The target is a bacterial YCII-related domain-containing protein.

Target sequence: MANYVLIYNDGKLPKTDAENEVIMAAWVKWFGDIGAALIDAGNPFGKSTAVATDGTVQAGAPSGLTGYTILSADSLDAATAWAKNCPHLSSGGIVEVYETLQVM

Starting nanobody, numbered sequentially along the chain: EVQVVESGGGLVQPGGSLRLSCAASGFGSGAKIEFYGWYRQAPGNQHERVAIIFSDGTTEYPDSVKGRFTISRDNAKNTGYLQMNSLKSEDTAVYYCAALLLEGRFSLYWGQGTQVTVSS

The two are predicted to dock like this:
Amino acid sequence: MANYVLIYNDGKLPKTDAENEVIMAAWVKWFGDIGAALIDAGNPFGKSTAVATDGTVQAGAPSGLTGYTILSADSLDAATAWAKNCPHLSSGGIVEVYETLQVM
Amino acid sequence: EVQVVESGGGLVQPGGSLRLSCAASGFGSGAKIEFYGWYRQAPGNQHERVAIIFSDGTTEYPDSVKGRFTISRDNAKNTGYLQMNSLKSEDTAVYYCAALLLEGRFSLYWGQGTQVTVSS
């Protein structure tokens, strides 16, 4: 059992209020299906910066990540199975799944 | 502080009934409860969702409880309910309520659980 971070990239914003309601309902249902495994429903990301090793600051992170969710699962495969039903995919986005390791 | 508190568990004979309550509190007037969900866990098992009710009143049940369990919600009281009828020994578990709130972001809150025991 470990925590997995789902990191979102890309995806289309809804063009209408009706589209937004459908998308929000899909997220609500998906969270309900995950249930006890849901650690943090997450949020979309706002503004970002990147800081280089020499201390320079760049507006806008080059990775362009758009949000996250955290869930628990018995394996990377199990976490990936949850990700396959993520509404972000239906919005044309990409979902990356990362295992977190307990180091401290 | 947001709280979700279950009540209504207990010991009941096979074929009996219980009604569980799930009271949510500690959030601002702008918050919306998107769903109440009831989940159960018997020893050695993962959580099983047994009922969910969404803000538009739609509900979902697994086949194992369909026709016997009814979920409802009272939005004025910020309370969800699970009516459990025709209880069987296999319904014995700790029952947890979860409420998904939207208050600027989605947050899922869990109660501490209430024991339901079906035994002759």
């Amino acid at each position: 059992m470990a925590n997995y971070v789902l990191i979102y990239n890309d995806g289309k914003l809804p063009k209408t209020d009706a589209e937004n309601e459908v998308i929000m309902a899909a997220w609500v249902k998906w969270f309900g299906d995950i249930g006890a495994a849901l650690i943090d429903a997450g949020n979309p990301f706002g503004k970002s910066t990147a800081v280089a090793t020499d201390g320079t600051v760049q507006a806008g992170a080059p990775s362009g990540l758009t949000g996250y969710t955290i869930l628990s699962a018995d394996s990377l495969d199990a976490a990936t199975a949850w990700a396959k039903n993520c509404p972000h995919l239906s919005s044309g986005g990409i979902v990356e799944v990362y295992e977190t390791l307990q180091v401290m | 502080e947001v709280q979700v508190v279950e009540s209504g568990g207990g010991l009941v004979q096979p074929g009996g009934s219980l009604r569980l309550s799930c009271a949510a509190s500690g959030f601002g007037s702008g918050a919306k409860i998107e769903f109440y969900g009831w989940y159960r866990q018997a020893p050695g098992n993962q959580h099983e969702r047994v009922a969910i009710i969404f803000s538009d009143g739609t509900t979902e049940y697994p086949d194992s409880v369909k026709g016997r369990f009814t979920i409802s919600r009272d939005n004025a009281k910020n309370t969800g309910y699970l009516q459990m009828n025709s209880l069987k020994s296999e319904d014995t578990a700790v029952y947890y309520c979860a409420a998904l709130l939207l208050e600027g972001r989605f947050s899922l809150y869990w109660g501490q659980g209430t024991q339901v025991t079906v035994s002759s």

All structures and binding effects described here are inferred by computation, and none has been measured.

The first variant combines Y36F in CDR1 with L101I in CDR3, and it comes out far ahead of the starting design in the prediction. Neither position holds a steady contact with the target, before or after. Y36F removes a hydroxyl from an aromatic ring, while L101I moves a side-chain branch closer to the backbone. Their neighbors, F35 and L100, both lie against target V28 and F31, so the edits may help position the loops that present those residues. The contacts do not establish this, and neither edit can be credited alone. Both are carried forward into the parent, the best design so far, on which the next variant is built.

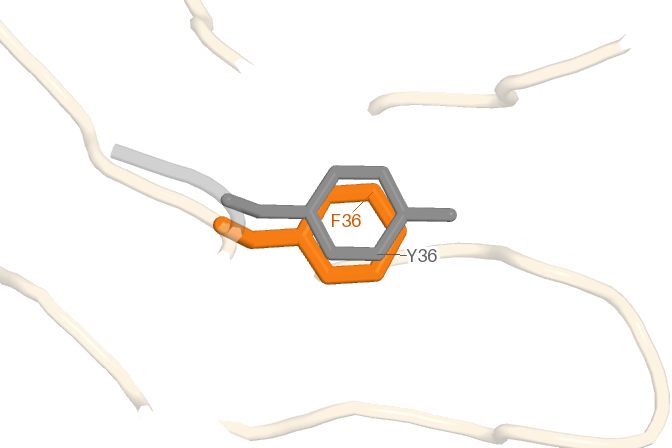
Y36F is shown with the old side chain in gray and the new one in orange; target residues, blue in these close-ups, are too distant to appear here. In every panel, a dashed line is a polar contact in that particular model; only those that persist from model to model count as bonds in the text.

Pairing I52L in CDR2 with L100E in CDR3 is computed to be strongly unfavorable. In the parent, I52 only grazes target G32, whereas L100 rests against target V28 and F31. The variant cannot be placed reliably on the target. A likely cause is the glutamate, whose charge would have to shed water to sit on a nonpolar surface, although this pair does not separate the two edits. The parent stays.

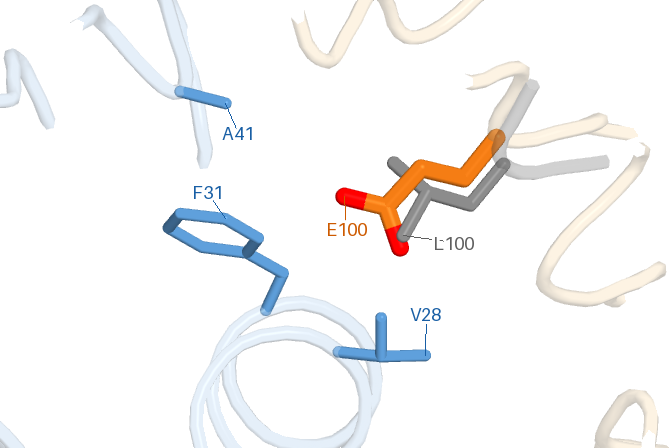
L100E is shown with target V28, F31 and A41.

With G57L in CDR2, predicted binding is improved. Neither the glycine nor the leucine makes a lasting contact with the target, so the contacts leave the gain unexplained. Leucine allows fewer backbone conformations than glycine and might steady the loop. G57L joins Y36F and L101I in the parent.

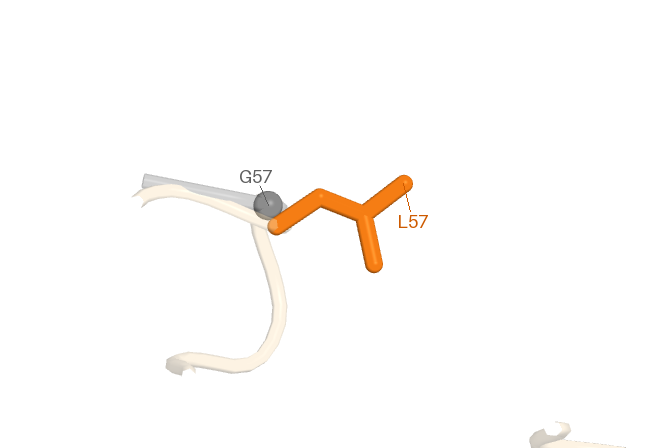
G57L is shown, with no target residue near enough to be drawn.

R105I in CDR3 is far inferior to this parent by the score. The arginine forms a salt bridge with target D40. Isoleucine has no charge to offer and instead lies against target N43, while binder I52 settles onto target G32. These added contacts appear to be a poor exchange for the charge pair, and the edit is dropped.

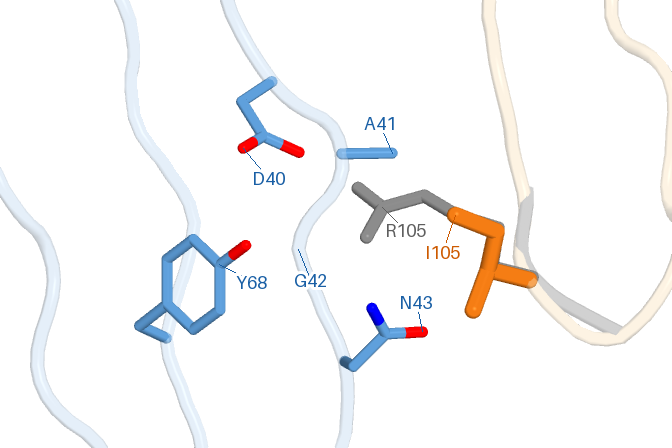
R105I is shown with target D40, A41, G42, N43 and Y68.

Next is F35Y in CDR1, which greatly reduces predicted binding. Phenylalanine covers target V28, F31 and G32 on a helix, and tyrosine keeps only the last two. The framework is affected too: binder Y39 loses its hydrogen bond to the backbone of target G32, and binder W110 loses contact with target G35. Binder R49 is no longer close to the like charge of target K29, but any relief is evidently insufficient. The added hydroxyl seems to disturb the fit well beyond its own position, and F35 is retained.

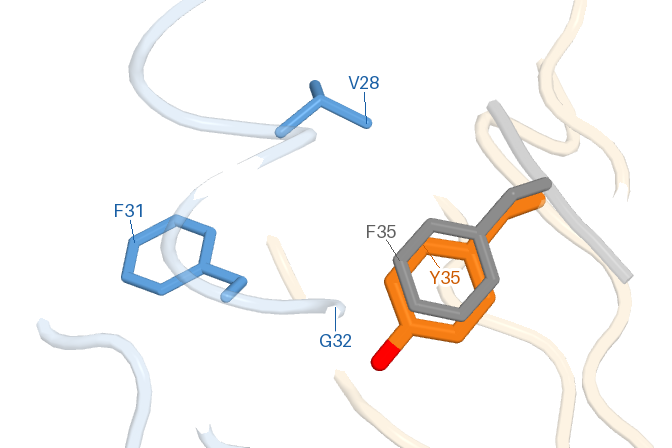
F35Y is shown beside target V28, F31 and G32.

One position earlier, E34L comes out behind in the prediction. Both glutamate and leucine touch target V28, but in the variant binder F106 loses its own contact with that valine. Leucine may crowd a surface that several binder side chains share. Placing a hydrophobic residue beside another does not guarantee a gain, and the parent keeps E34.

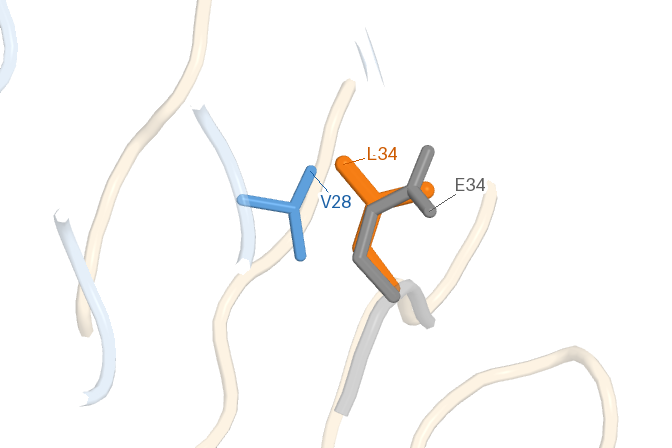
E34L is shown beside target V28.

The double edit R105M and F106Y, both in CDR3, is computed to be highly unfavorable. Methionine gives up the salt bridge to target D40 and rests on target N43. Tyrosine preserves the phenylalanine's contacts with target M24, V28 and F31. Elsewhere, binder I52 gains contact with target G32, and binder R49 is no longer near target K29. The missing salt bridge is the simplest explanation, given R105I, but a cost from the tyrosine cannot be excluded. Neither edit is kept.

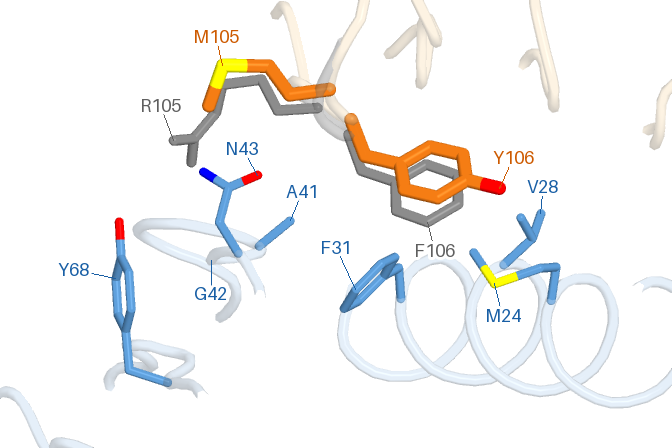
R105M and F106Y are shown with target M24, V28, F31, A41, G42, N43 and Y68.

F106K together with L108R puts the next variant far behind the parent in the prediction. These CDR3 positions normally supply nonpolar contacts, F106 with target M24, V28 and F31, and L108 with target L38. With two positive charges in their place, no dependable binding arrangement emerges. Both edits plausibly mismatch the hydrophobic surface, though their shares of the loss are unknown, and both are discarded.

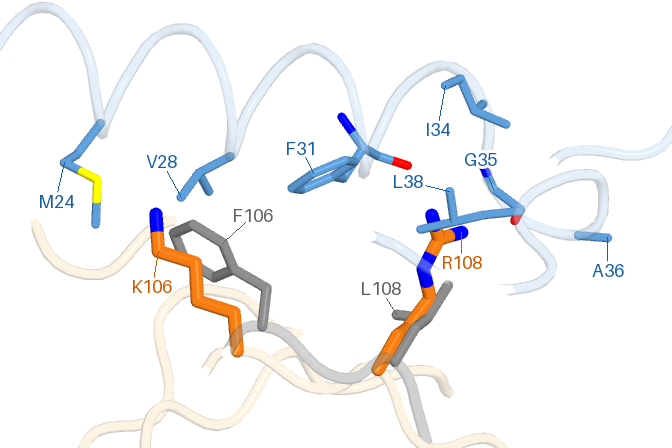
F106K and L108R are overlaid on the parent's pose, with target M24, V28, F31, I34, G35, A36 and L38.

Combining I101L with F106M gives a variant that is much inferior by the score. I101L restores the starting leucine, still without steady target contact. Methionine at 106 reaches target V28 and F31 but loses target M24, and a new hydrogen bond from binder Q46 to target D74 does not make up the difference. A flexible chain may cover this patch less well than a flat ring. However, the variant also reverses one of the first pair of edits, so the loss cannot be assigned to F106M alone. The parent is unchanged.

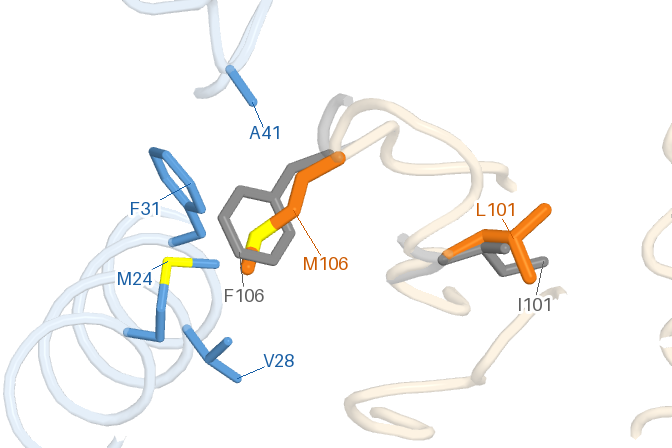
I101L and F106M are shown with target M24, V28, F31 and A41.

For G104S in CDR3, predicted binding is reduced. Glycine makes only a glancing contact with target N43, and serine has no consistent target contact. So small a difference hardly explains the result. Glycine may permit a backbone shape that suits the loop beside R105, and it stays in the parent.

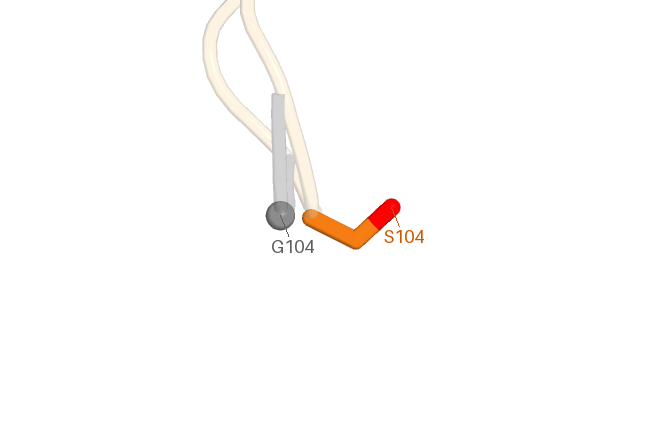
G104S is shown, with no target residue within drawing distance.

I52L, now tested alone, leaves predicted binding essentially unchanged. Leucine meets target G32 more fully than isoleucine does, and binder L108 gains a contact with target G35, but binder R49 loses its hydrogen bond to the backbone of target G32. These effects may roughly cancel, and the edit is not adopted. Its neutrality points to L100E as the main source of the loss when the two were paired.

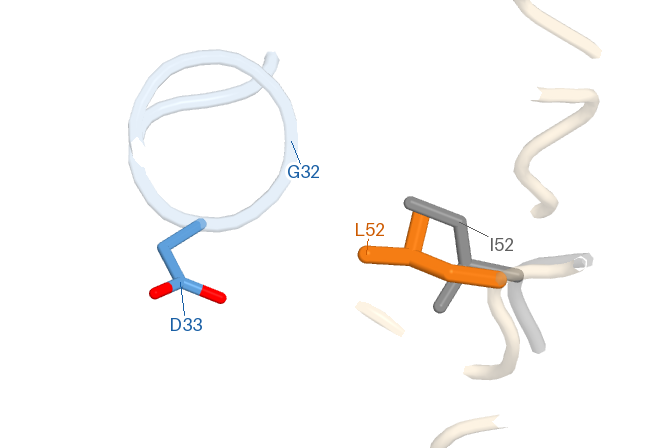
I52L is shown beside target G32 and D33.

L100V in CDR3 is computed to be very unfavorable. The parent's leucine reaches target V28 and F31, while the valine variant has no trustworthy modelled position on the target. Valine is still hydrophobic but is one carbon shorter. Taken with L100E, this suggests that the position needs reach as well as nonpolar character. L100 remains.

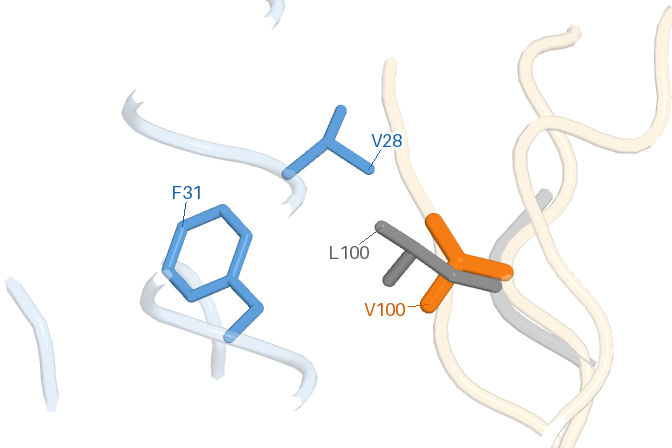
L100V is overlaid on the parent's pose, with target V28 and F31.

The CDR1 edit F35I falls far behind in the prediction. With the ring that spans target V28, F31 and G32 removed, the placement of the binder becomes uncertain. A branched aliphatic side chain probably cannot reproduce the broad, flat contact that a ring makes where glycine leaves a helix backbone exposed. Since tyrosine also fares poorly, the preference appears to be for phenylalanine's particular shape, which the parent keeps.

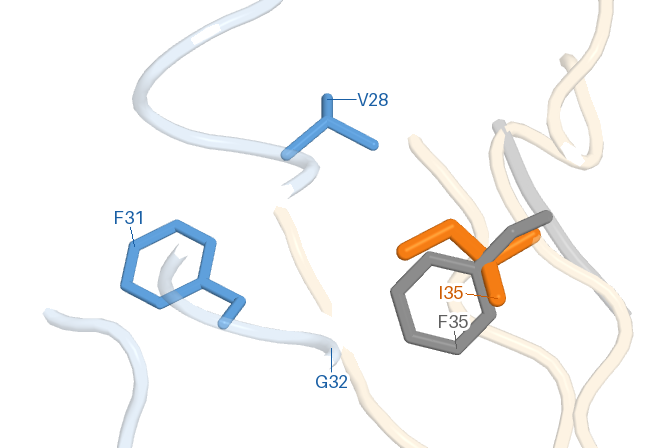
F35I is shown with target V28, F31 and G32.

E34L returns in combination with I101L, and the variant is inferior by the score. Position 34 still touches target V28, and position 101 has no steady target contact with either side chain, so the contacts offer no clear cause. The loss is of the same broad size as with E34L alone. This hints that reverting position 101 is not very costly, and that F106M accounts for much of the earlier loss with I101L, though neither edit is isolated. The pair is not carried forward.

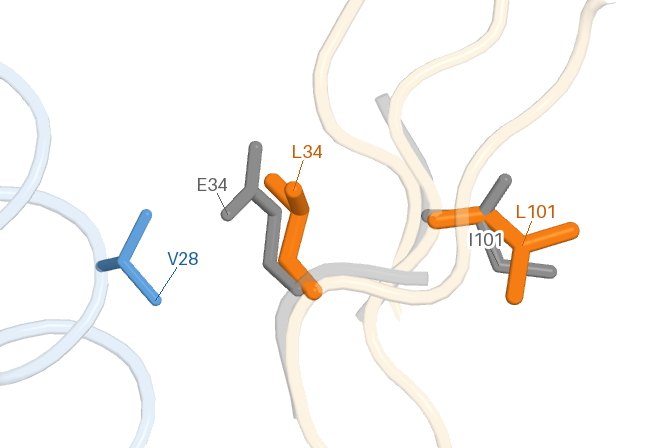
E34L and I101L are shown with target V28.

F106K on its own sharply reduces predicted binding. The ring that lies across target M24, V28 and F31 gives way to a slender, charged chain, and the complex can no longer be modelled with confidence. This edit is therefore enough to produce a large loss without L108R, probably because lysine suits the nonpolar patch in neither shape nor charge. The effect of L108R alone remains unknown, and F106 stays.

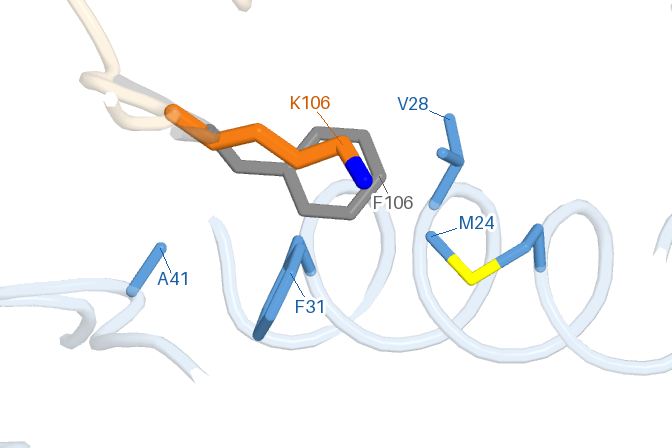
F106K is shown with target M24, V28, F31 and A41.

R105L comes out far behind the parent in the prediction. As with isoleucine and methionine, the salt bridge to target D40 disappears, the new side chain leans on target N43, and binder I52 gains contact with target G32. Three differently shaped nonpolar residues give the same pattern, two of them as single edits. That agreement supports the inference that arginine's charge matters here, and R105 is kept.

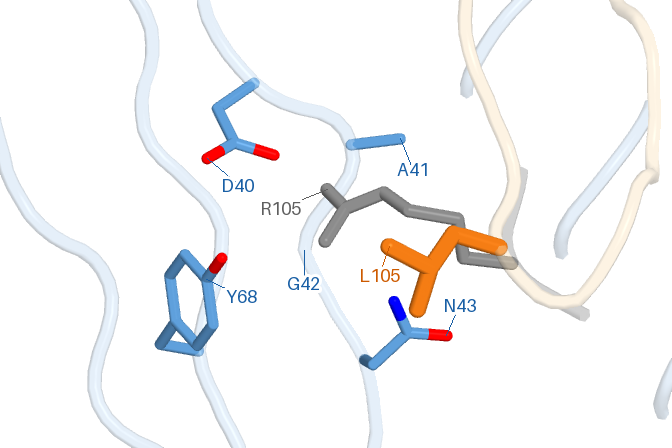
R105L is shown among target D40, A41, G42, N43 and Y68.

Changing adjacent CDR1 residues with E34D and F35T is computed to be strongly unfavorable. In the parent both touch target V28, and F35 extends over target F31 and G32. The variant shortens both side chains and yields no reliable arrangement of the complex. Losing the ring could be sufficient, judging from F35I, but the aspartate may contribute. Both edits are set aside.

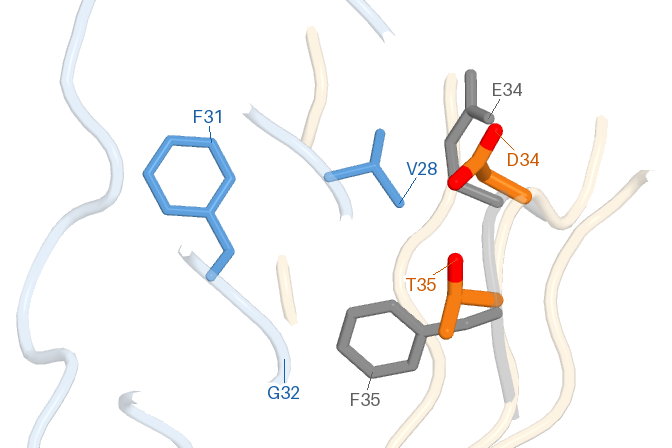
E34D and F35T are overlaid on the parent's pose, with target V28, F31 and G32.

F106N in CDR3 is far inferior by the score. A small polar amide replaces the ring that contacts target M24, V28 and F31, and the binder's position is left unresolved. Asparagine is neutral, so a large loss here does not require a charge. Reduced coverage of the nonpolar patch is an explanation that fits asparagine, lysine and methionine alike. The edit is rejected.

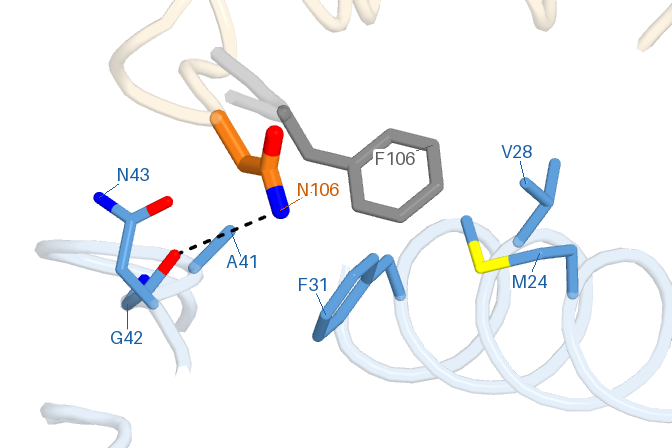
F106N is shown with target M24, V28, F31, A41, G42 and N43.

The best design overall carries Y36F, L101I and G57L. It comes out far ahead of the start in the prediction, and its interface is modelled with confidence.

Final sequence: EVQVVESGGGLVQPGGSLRLSCAASGFGSGAKIEFFGWYRQAPGNQHERVAIIFSDLTTEYPDSVKGRFTISRDNAKNTGYLQMNSLKSEDTAVYYCAALILEGRFSLYWGQGTQVTVSS

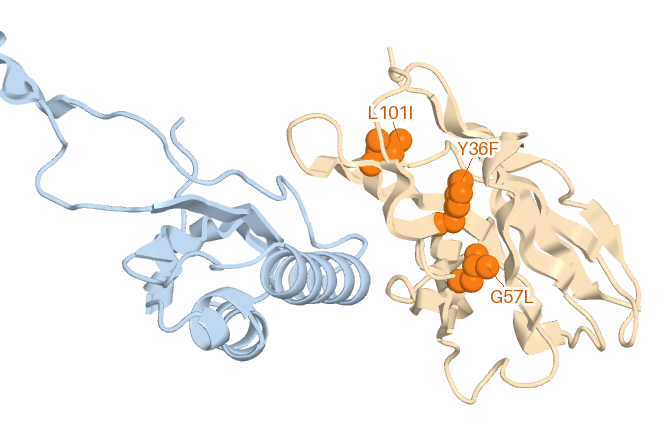
The whole final complex is shown with the target in pale blue, the binder in pale orange and the side chains that differ from the start as orange spheres.

Against this target, the predictions favor a binder that covers the helical patch of M24, V28, F31 and G32 with closely fitting nonpolar side chains: phenylalanine at binder positions 35 and 106, and leucine at 100. They also favor arginine at 105 to pair with target D40, glutamate over leucine at 34, and glycine over serine at 104. Position 52 accepts either isoleucine or leucine.

Around this core, the modelled interface has salt bridges from binder R49 to target D33 and from binder E60 to target K29, plus hydrogen bonds from binder Y39 and R49 to the backbone of target G32. Binder H47, F54, L108 and W110 add packing. None of these supporting residues is tested alone.

The predictions argue against putting charged, polar or smaller side chains on the nonpolar patch, adding a hydroxyl at binder position 35, and trading the salt bridge at 105 for hydrophobic contact. They favor keeping the contacting residues and seeking gains at nearby loop positions that have no steady contact with the target.